Fitting a minibinder to a DUF3310 protein

The surface this binder covers is largely helical, with exposed aromatic and aliphatic side chains bordered by arginines and aspartates. It belongs to a DUF3310 domain-containing protein from Nocardiaceae.

Target sequence: MTDLNPHADPGSDPAAEWRVPAPTDNVNHPAHYNSDRFGIECIAIGRHLIGTAFNAWKYTFRHAEKNGAEDLRKALVYLDWAAEDRVPAILDGHRVAAWTLYDQHIAPRLDAVDPVYRALGFILASDWSAARNSIRTRLDELAAAAVVTQ

Starting minibinder, 86 residues: SYTEEEKEFFFKKLEQKKDLVAGQKKLTRVLQILKDMIKNNNFDYYDIDDDDDDDDYDFDGSYSFEQLYFRFRVNTEKYLKKKAKQ

In silico complex, binder last:
Amino acid sequence: MTDLNPHADPGSDPAAEWRVPAPTDNVNHPAHYNSDRFGIECIAIGRHLIGTAFNAWKYTFRHAEKNGAEDLRKALVYLDWAAEDRVPAILDGHRVAAWTLYDQHIAPRLDAVDPVYRALGFILASDWSAARNSIRTRLDELAAAAVVTQ
Amino acid sequence: SYTEEEKEFFFKKLEQKKDLVAGQKKLTRVLQILKDMIKNNNFDYYDIDDDDDDDDYDFDGSYSFEQLYFRFRVNTEKYLKKKAKQ
């Protein structure tokens, strides 16, 4: 369905505001969470990755805003698969794009965030064991914290 | 395989760090290994036998180019931060 004159250009219709919900009603944008931490969306780098690496990336990148430890465990599953496949994380011809965005947005902010996010660079480098170790360290911390709060 | 654009990108990044790591023997060696891998068009796994006593900058292992490149970056940042505090 294409938009028509009744749903049309709000700039020519003073009543358009009542037909358009408040911005919060129409915006379900995961990039808002991603932009807050690193100033880019998860997909901005993720689209340069092979499927298994992208999933490990996604579950690591978004875990704090989503399902926390559960998502980190999912990331480990994808890291294990990527390690078995022995294929570089970054799609052929995409290395400049991926590393440029990493250098601009993620690397400069790593000191200000949890060390778990250092796994992101290891994923890009196809260093599956180092990425896994970063995530395991965080999972151990979360498990220890849960014991203390019981 | 790496494109010519990718080789230039990585070589430029490594050259930018040359003077910054010159005071650290292990980082200088790894930098040269990475530059040689690019020049020789050899991005296969490289084995590093780290029998050096420098425990702060562990490179012992077998690495593809991107793995070694990123570990070099991580350790260079660690070195530069330590040096800035002195």
């Amino acid at each position: 369905m294409t938009d028509l004159n009744p749903h049309a250009d709000p700039g020519s219709d003073p009543a358009a505001e009542w037909r358009v919900p408040a911005p919060t009603d129409n915006v379900n944008h995961p990039a808002h969470y991603n932009s807050d931490r690193f100033g880019i969306e998860c997909i901005a780098i993720g689209r340069h990755l092979i499927g298994t690496a992208f999933n490990a990336w996604k579950y690591t990148f978004r875990h704090a805003e989503k399902n926390g430890a559960e998502d980190l465990r999912k990331a480990l599953v994808y890291l294990d698969w990527a390690a078995e496949d022995r294929v570089p994380a970054i799609l052929d011809g995409h290395r400049v794009a991926a590393w440029t965005l990493y250098d601009q947005h993620i690397a400069p902010r790593l000191d200000a965030v949890d060390p778990v996010y250092r796994a992101l660079g290891f994923i890009l480098a196809s260093d599956w064991s180092a990425a896994r170790n970063s995530i395991r360290t965080r999972l151990d911390e979360l498990a220890a914290a849960a014991v203390v709060t019981q | 395989s790496y494109t010519e654009e990718e080789k230039e990108f990585f070589f430029k990044k490594l050259e930018q760090k040359k003077d910054l790591v010159a005071g650290q023997k292990k980082l200088t060696r790894v930098l040269q290994i990475l530059k040689d891998m690019i020049k020789n068009n050899n991005f296969d796994y490289y084995d590093i036998d780290d029998d050096d006593d420098d425990d702060d900058y562990d490179f012992d292992g077998s690495y593809s180019f991107e793995q070694l490149y990123f570990r070099f970056r991580v350790n260079t940042e660690k070195y530069l931060k330590k040096k800035a505090k002195q």

All structures and outcomes here are computed, and no effect on binding has been checked by experiment.

The binder meets the target with its N-terminal loop and its first and third helices. Each design makes one replacement in the parent sequence, meaning the best sequence so far, and only an improvement is carried forward.

Is Glu66 to His likely to make the binder stickier toward the target?

Prediction: No, likely far less sticky. Glu66, on the binder's third helix, forms a salt bridge with target Arg95 and a hydrogen bond with target Trp99. With histidine, no reliable bound arrangement emerges. A mostly neutral ring is probably a poor substitute for a carboxylate beside arginine.

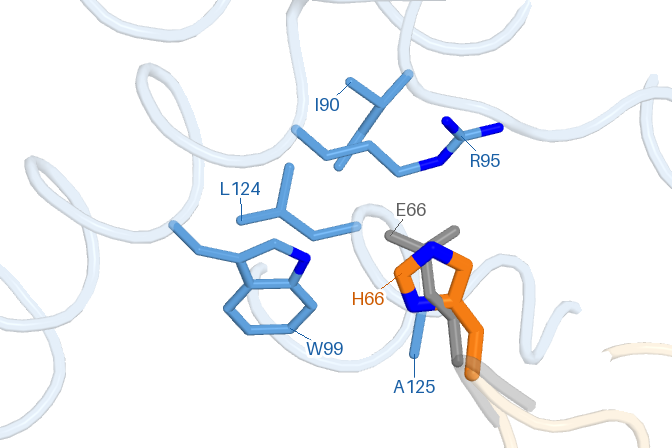
Glu66 to His, with the old side chain in gray, the new one in orange, and target residues including Arg95 and Trp99 in blue. Each close-up shows one of several predicted models, with close polar atoms joined by dashes; the text counts only contacts that most of the models share.

True or false: relative to the parent sequence, Arg71 to Ile would favor binding.

Prediction: False; it is expected to strongly disfavor binding. Arg71 reaches from the third helix to form a salt bridge with target Asp127. Isoleucine only grazes that aspartate, and its short, uncharged side chain cannot replace the pairing, which plausibly explains the loss.

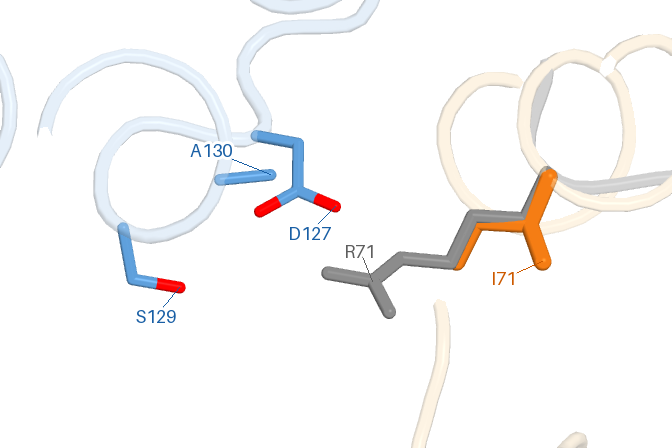
Arg71 to Ile beside target Asp127, Ser129 and Ala130.

Does replacing Phe9 with Gly tend to improve or spoil binding?

Prediction: It tends to spoil modelled binding badly. Phe9, on the first helix, rests against target Val96 and Trp99, whereas the glycine design has no dependable placement. Glycine removes the hydrophobic ring and also tends to loosen helices, so both effects may contribute.

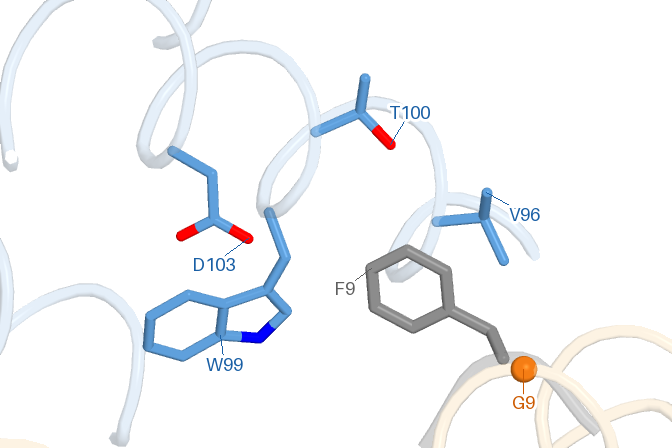
Phe9 to Gly, overlaid on the parent's pose, with target Val96, Trp99 and Thr100.

Compared with the parent sequence, does the Tyr2 to Gln version have improved binding?

Prediction: No, predicted binding declines sharply. Tyr2 sits in the binder's N-terminal loop and lies against target Arg95. With glutamine, the binder's position becomes uncertain. An aromatic ring offers arginine a broad face to lean on, which a flexible amide probably cannot match.

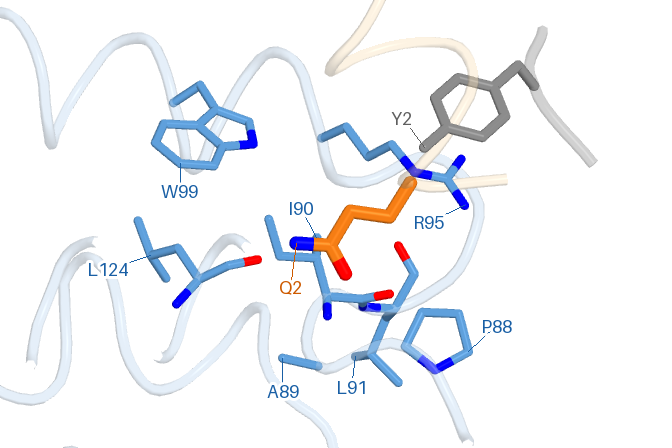
Tyr2 to Gln, overlaid on the parent's pose, with target residues including Ile90, Arg95 and Trp99.

Imagine a binder that differs from the parent sequence only by Ser64 to Phe. How would its affinity compare?

Prediction: Much lower expected affinity. Ser64 lies in the loop before the third helix and has no consistent target contact, yet the phenylalanine design finds no convincing way to dock. The contacts do not explain this, though a bulky ring might disturb the loop.

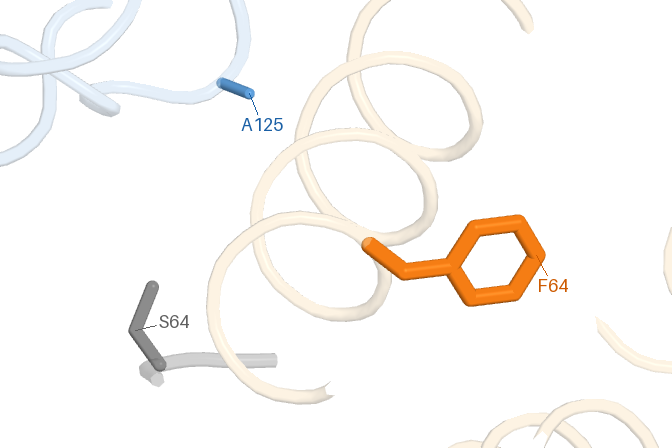
Ser64 to Phe, overlaid on the parent's pose, near target Ala125.

Is Phe10 to Ile likely to make the binder stickier?

Prediction: No, likely less sticky. On the first helix, Phe10 presses against target Arg95 and Trp99, while isoleucine makes no lasting contact. Binder Glu66 also loses its packing against Arg95 and its hydrogen bond to Trp99. Binder Glu6 gains hydrogen bonds to the target backbone at Gly93 and His94, and binder Arg73 meets Trp99, but these apparently do not make up for the missing ring.

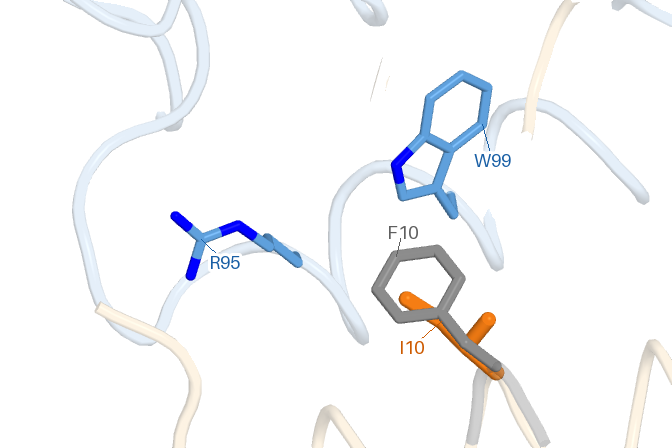
Phe10 to Ile beside target Arg95 and Trp99.

True or false: relative to the parent sequence, Tyr2 to Trp would favor binding.

Prediction: False; computed binding is about the same. Tryptophan lies against target Arg95 as tyrosine does, and elsewhere binder Glu77 gains a salt bridge with target Arg118. Set beside the glutamine result, this suggests that an aromatic face is the useful feature here. Tyr2 stays.

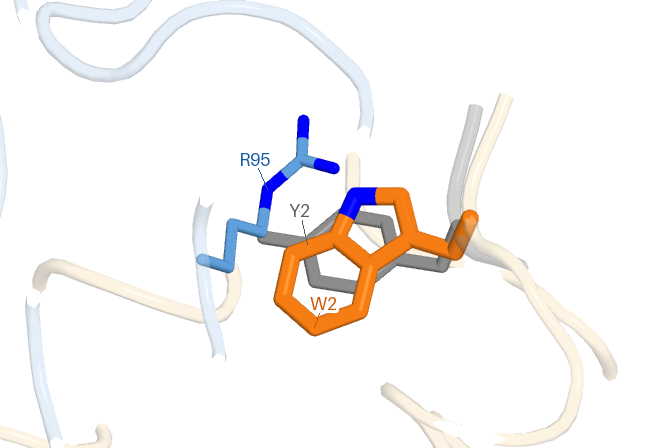
Tyr2 to Trp beside target Arg95.

Does the Tyr2 to Ala replacement tend to improve or spoil binding?

Prediction: It tends to spoil predicted binding severely. The ring that covers target Arg95 shrinks to a methyl group, and the binder can no longer be placed with confidence. All three replacements at this position fit a need for a large aromatic side chain.

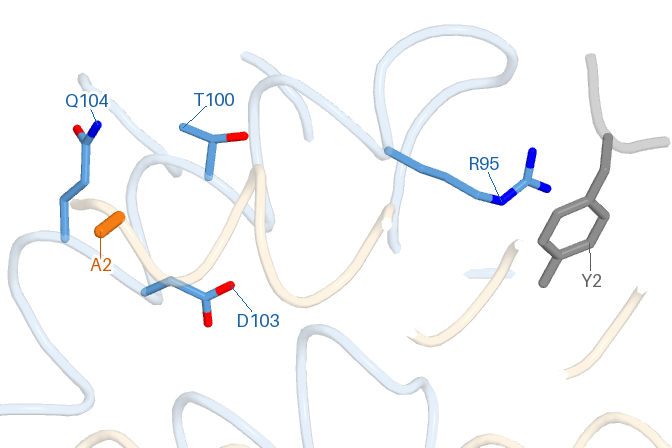
Tyr2 to Ala, overlaid on the parent's pose, with target residues including Arg95.

Compared with the parent sequence, does the Glu6 to Tyr version bind better?

Prediction: No, modelled binding falls steeply. Glu6, on the first helix, touches target Arg95 and Val96, pairing with the arginine's charge and hydrogen bonding to its backbone. The tyrosine design has no well-defined bound position. Its ring may be too bulky for this spot, so the lost charge need not be the cause.

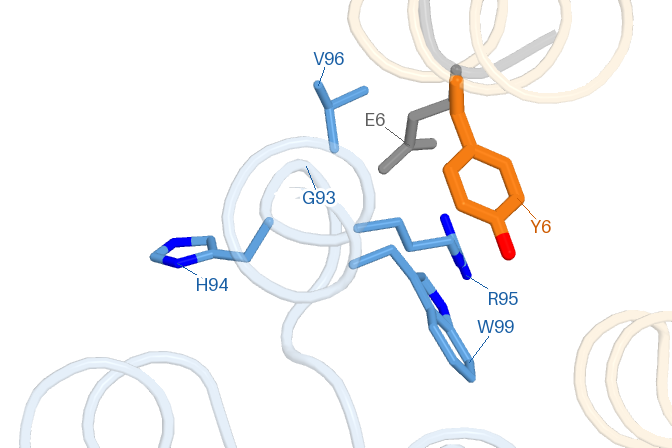
Glu6 to Tyr, overlaid on the parent's pose, with target Gly93, His94, Arg95 and Val96.

Suppose the only change to the parent sequence is Glu77 to Ala. How would affinity compare?

Prediction: Higher predicted affinity. In this comparison, neither residue at this third-helix position holds a consistent target contact. Elsewhere, binder Tyr69 settles against target Trp99, while binder Glu66 stops packing against target Arg95. The contacts give no direct explanation, although alanine favors helices and its small size may let this one seat better. Ala77 joins the parent sequence.

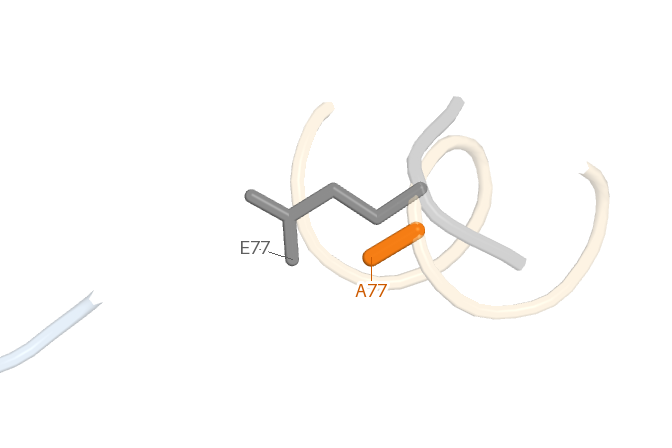
Glu77 to Ala, with no target residue close enough to be drawn.

Is Lys13 to Glu likely to make the binder stickier toward the target?

Prediction: No, likely less sticky. Lys13, on the first helix, forms a salt bridge with target Asp103, and glutamate puts two negative charges close together instead. The binder shifts, with its Glu6 now touching target Gly93. Trading attraction for repulsion is the probable cause of the decline.

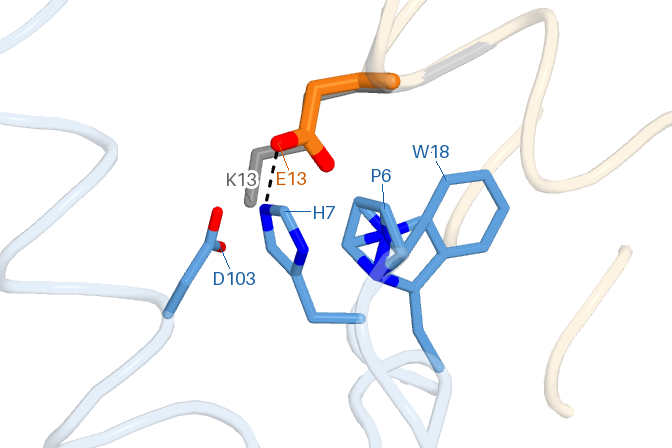
Lys13 to Glu, with the old binder overlaid on the new pose, near target Trp18 and Asp103.

True or false: relative to the parent sequence, Lys17 to Ala would favor binding.

Prediction: True; binding is expected to improve. Lys17, further along the first helix, has no regular partner on the target, but alanine nestles against target Trp18. Binder Gln16 and the backbone of binder Lys13 gain hydrogen bonds to that tryptophan, and Lys13 adds a salt bridge with target Glu17, although binder Phe70 loses touch with target Ala125. A small nonpolar side chain seems to let the helix approach Trp18 and bring its neighbors into play. The parent sequence now carries Ala17 and Ala77.

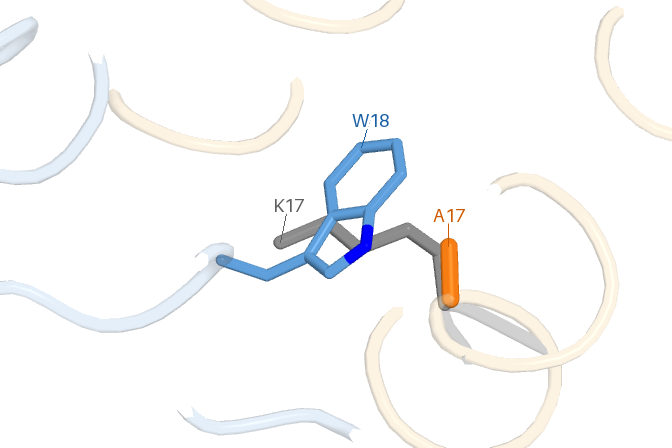
Lys17 to Ala, with the old binder overlaid on the new pose, beside target Trp18.

Does the Glu6 to Lys replacement tend to improve or spoil binding?

Prediction: It tends to spoil computed binding by a wide margin. Glutamate's salt bridge with target Arg95 and its packing against Arg95 and Val96 give way to a positive charge beside the arginine. Binder Tyr2 also loses its hold on Arg95, while binder Leu80 picks up target Arg19. Repulsion probably unsettles the N-terminal end of the binder.

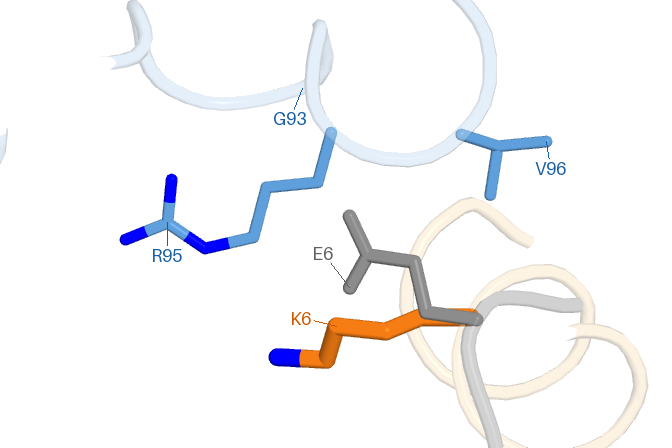
Glu6 to Lys beside target Gly93, Arg95 and Val96.

Compared with the parent sequence, does the Phe72 to Tyr version have improved binding?

Prediction: No, predicted binding is on a par. Either ring reaches from the third helix to target Trp18, so the added hydroxyl appears tolerated. Binder Arg71 gains contact with target Phe122, while binder Gln16 loses its hydrogen bond to Trp18 and binder Tyr69 leaves target Trp99. Phe72 stays.

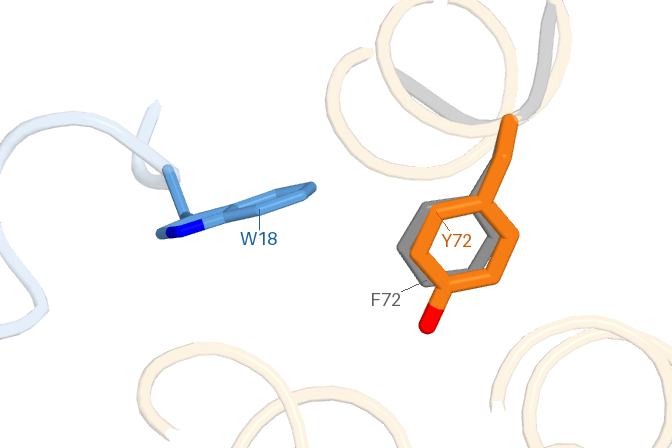
Phe72 to Tyr beside target Trp18.

Imagine a version that differs from the parent sequence only by Phe70 to Met. How would its affinity compare?

Prediction: Comparable, with modelled affinity roughly unchanged. Phe70, on the third helix, sits among target Trp99, Tyr102, Leu110, Arg118, Gly121 and Phe122. Methionine covers much the same patch, exchanging Arg118 for Ala125, and binder Glu66, Arg71 and Arg73 add packing nearby. A flexible hydrophobic chain apparently serves as well as the ring. The parent keeps Phe70.

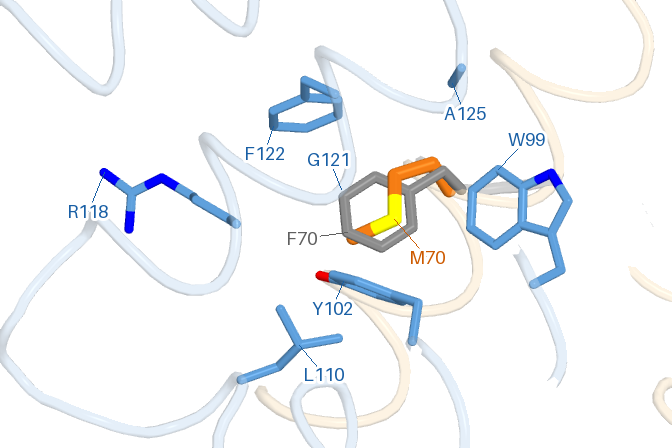
Phe70 to Met among target residues including Trp99, Tyr102, Phe122 and Ala125.

Is Arg73 to Ser likely to make the binder stickier?

Prediction: No, likely much less sticky. Arg73, on the third helix, lies against target Trp18 and Leu110 and forms a salt bridge with target Asp103. Serine manages only a hydrogen bond to Asp103. Some packing appears elsewhere, but hydrogen bonds from binder Gln16 to Trp18 and from binder Gln67 to the backbone of target Ser126 disappear. Arginine's reach and charge probably both matter, though this design cannot separate them.

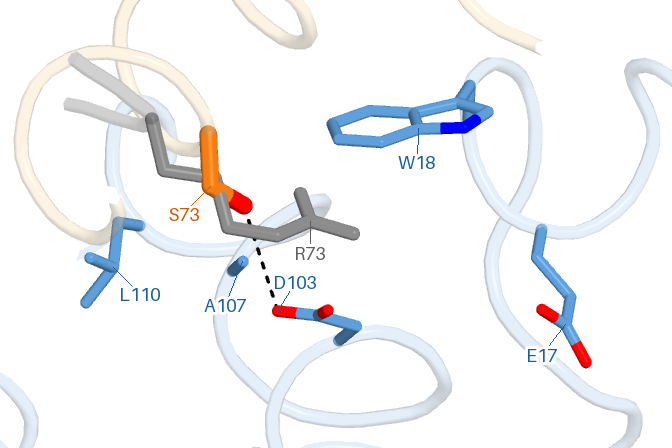
Arg73 to Ser with target residues including Trp18, Asp103 and Leu110.

True or false: relative to the parent sequence, Glu6 to Ser would favor binding.

Prediction: False; expected binding is essentially unaffected. Serine gives up the salt bridge with target Arg95 and only brushes target Val96. In possible compensation, binder Ser1 gains backbone hydrogen bonds with target Asp92 and Arg95, and binder Glu66 leans on Arg95. The salt bridge thus looks dispensable, which points to bulk as the trouble with tyrosine and positive charge as the trouble with lysine. Glu6 stays.

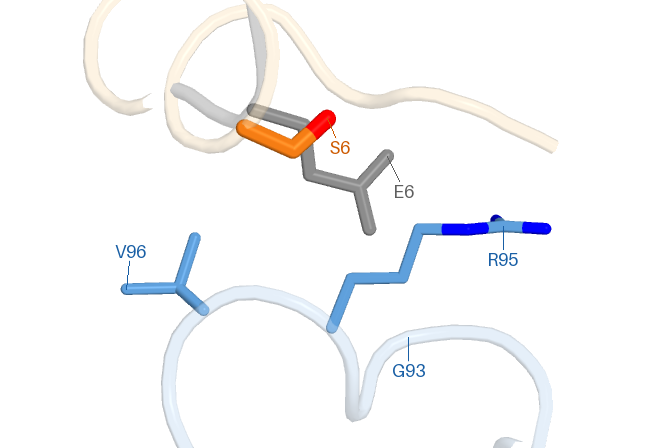
Glu6 to Ser beside target Gly93, Arg95 and Val96.

Does the Phe70 to Leu replacement tend to improve or spoil binding?

Prediction: It seems to do neither in the model. Leucine keeps contact with target Trp99, Tyr102, Gly121 and Phe122, gives up Leu110 and Arg118, and adds Ala125. Binder Glu66, Gln67 and Arg71 gain packing around it. As with methionine, hydrophobic bulk appears to matter more than aromaticity, and the parent is unchanged.

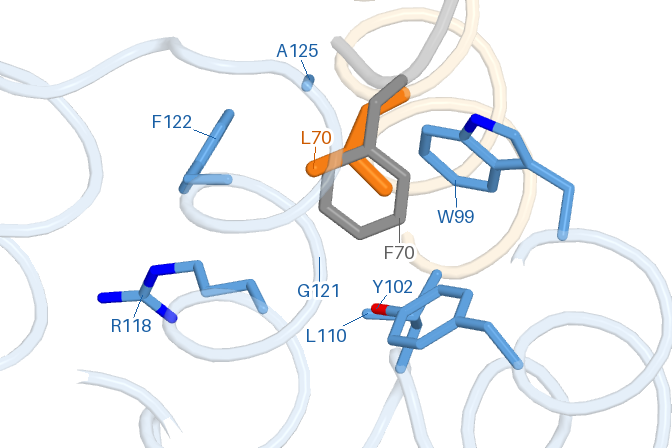
Phe70 to Leu among target residues including Trp99, Tyr102, Phe122 and Ala125.

The best design overall combines Glu77 to Ala with Lys17 to Ala. It is predicted to bind far better than the starting sequence, and its interface is modelled with confidence.

Final sequence: SYTEEEKEFFFKKLEQAKDLVAGQKKLTRVLQILKDMIKNNNFDYYDIDDDDDDDDYDFDGSYSFEQLYFRFRVNTAKYLKKKAKQ

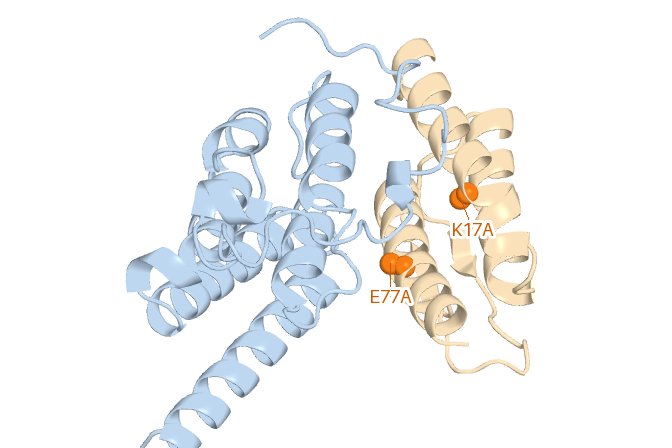
The final complex, with the target in pale blue, the binder in pale orange, and binder Ala17 and Ala77 as orange spheres.

The predictions favor a binder that lays aromatic side chains over target Arg95, Val96 and Trp99, with tyrosine or tryptophan at position 2 and phenylalanine at 9 and 10. Position 70 sits in the neighboring hydrophobic patch, where phenylalanine, methionine and leucine do about equally well. Alanine is favored over the original charged residues at 17 and 77, which in the final model touch target Trp18 and Leu110 respectively. Either phenylalanine or tyrosine at 72 can also cover Trp18.

Around this packing, the predictions favor complementary charges: binder Glu66 for target Arg95, binder Lys13 and Arg73 for target Asp103, and binder Arg71 for target Asp127. Position 6 accepts glutamate or serine. They argue against giving up those four charged side chains, removing the rings at 2, 9 and 10, introducing a bulky ring at 6 or 64, or placing a like charge beside target Arg95 or Asp103.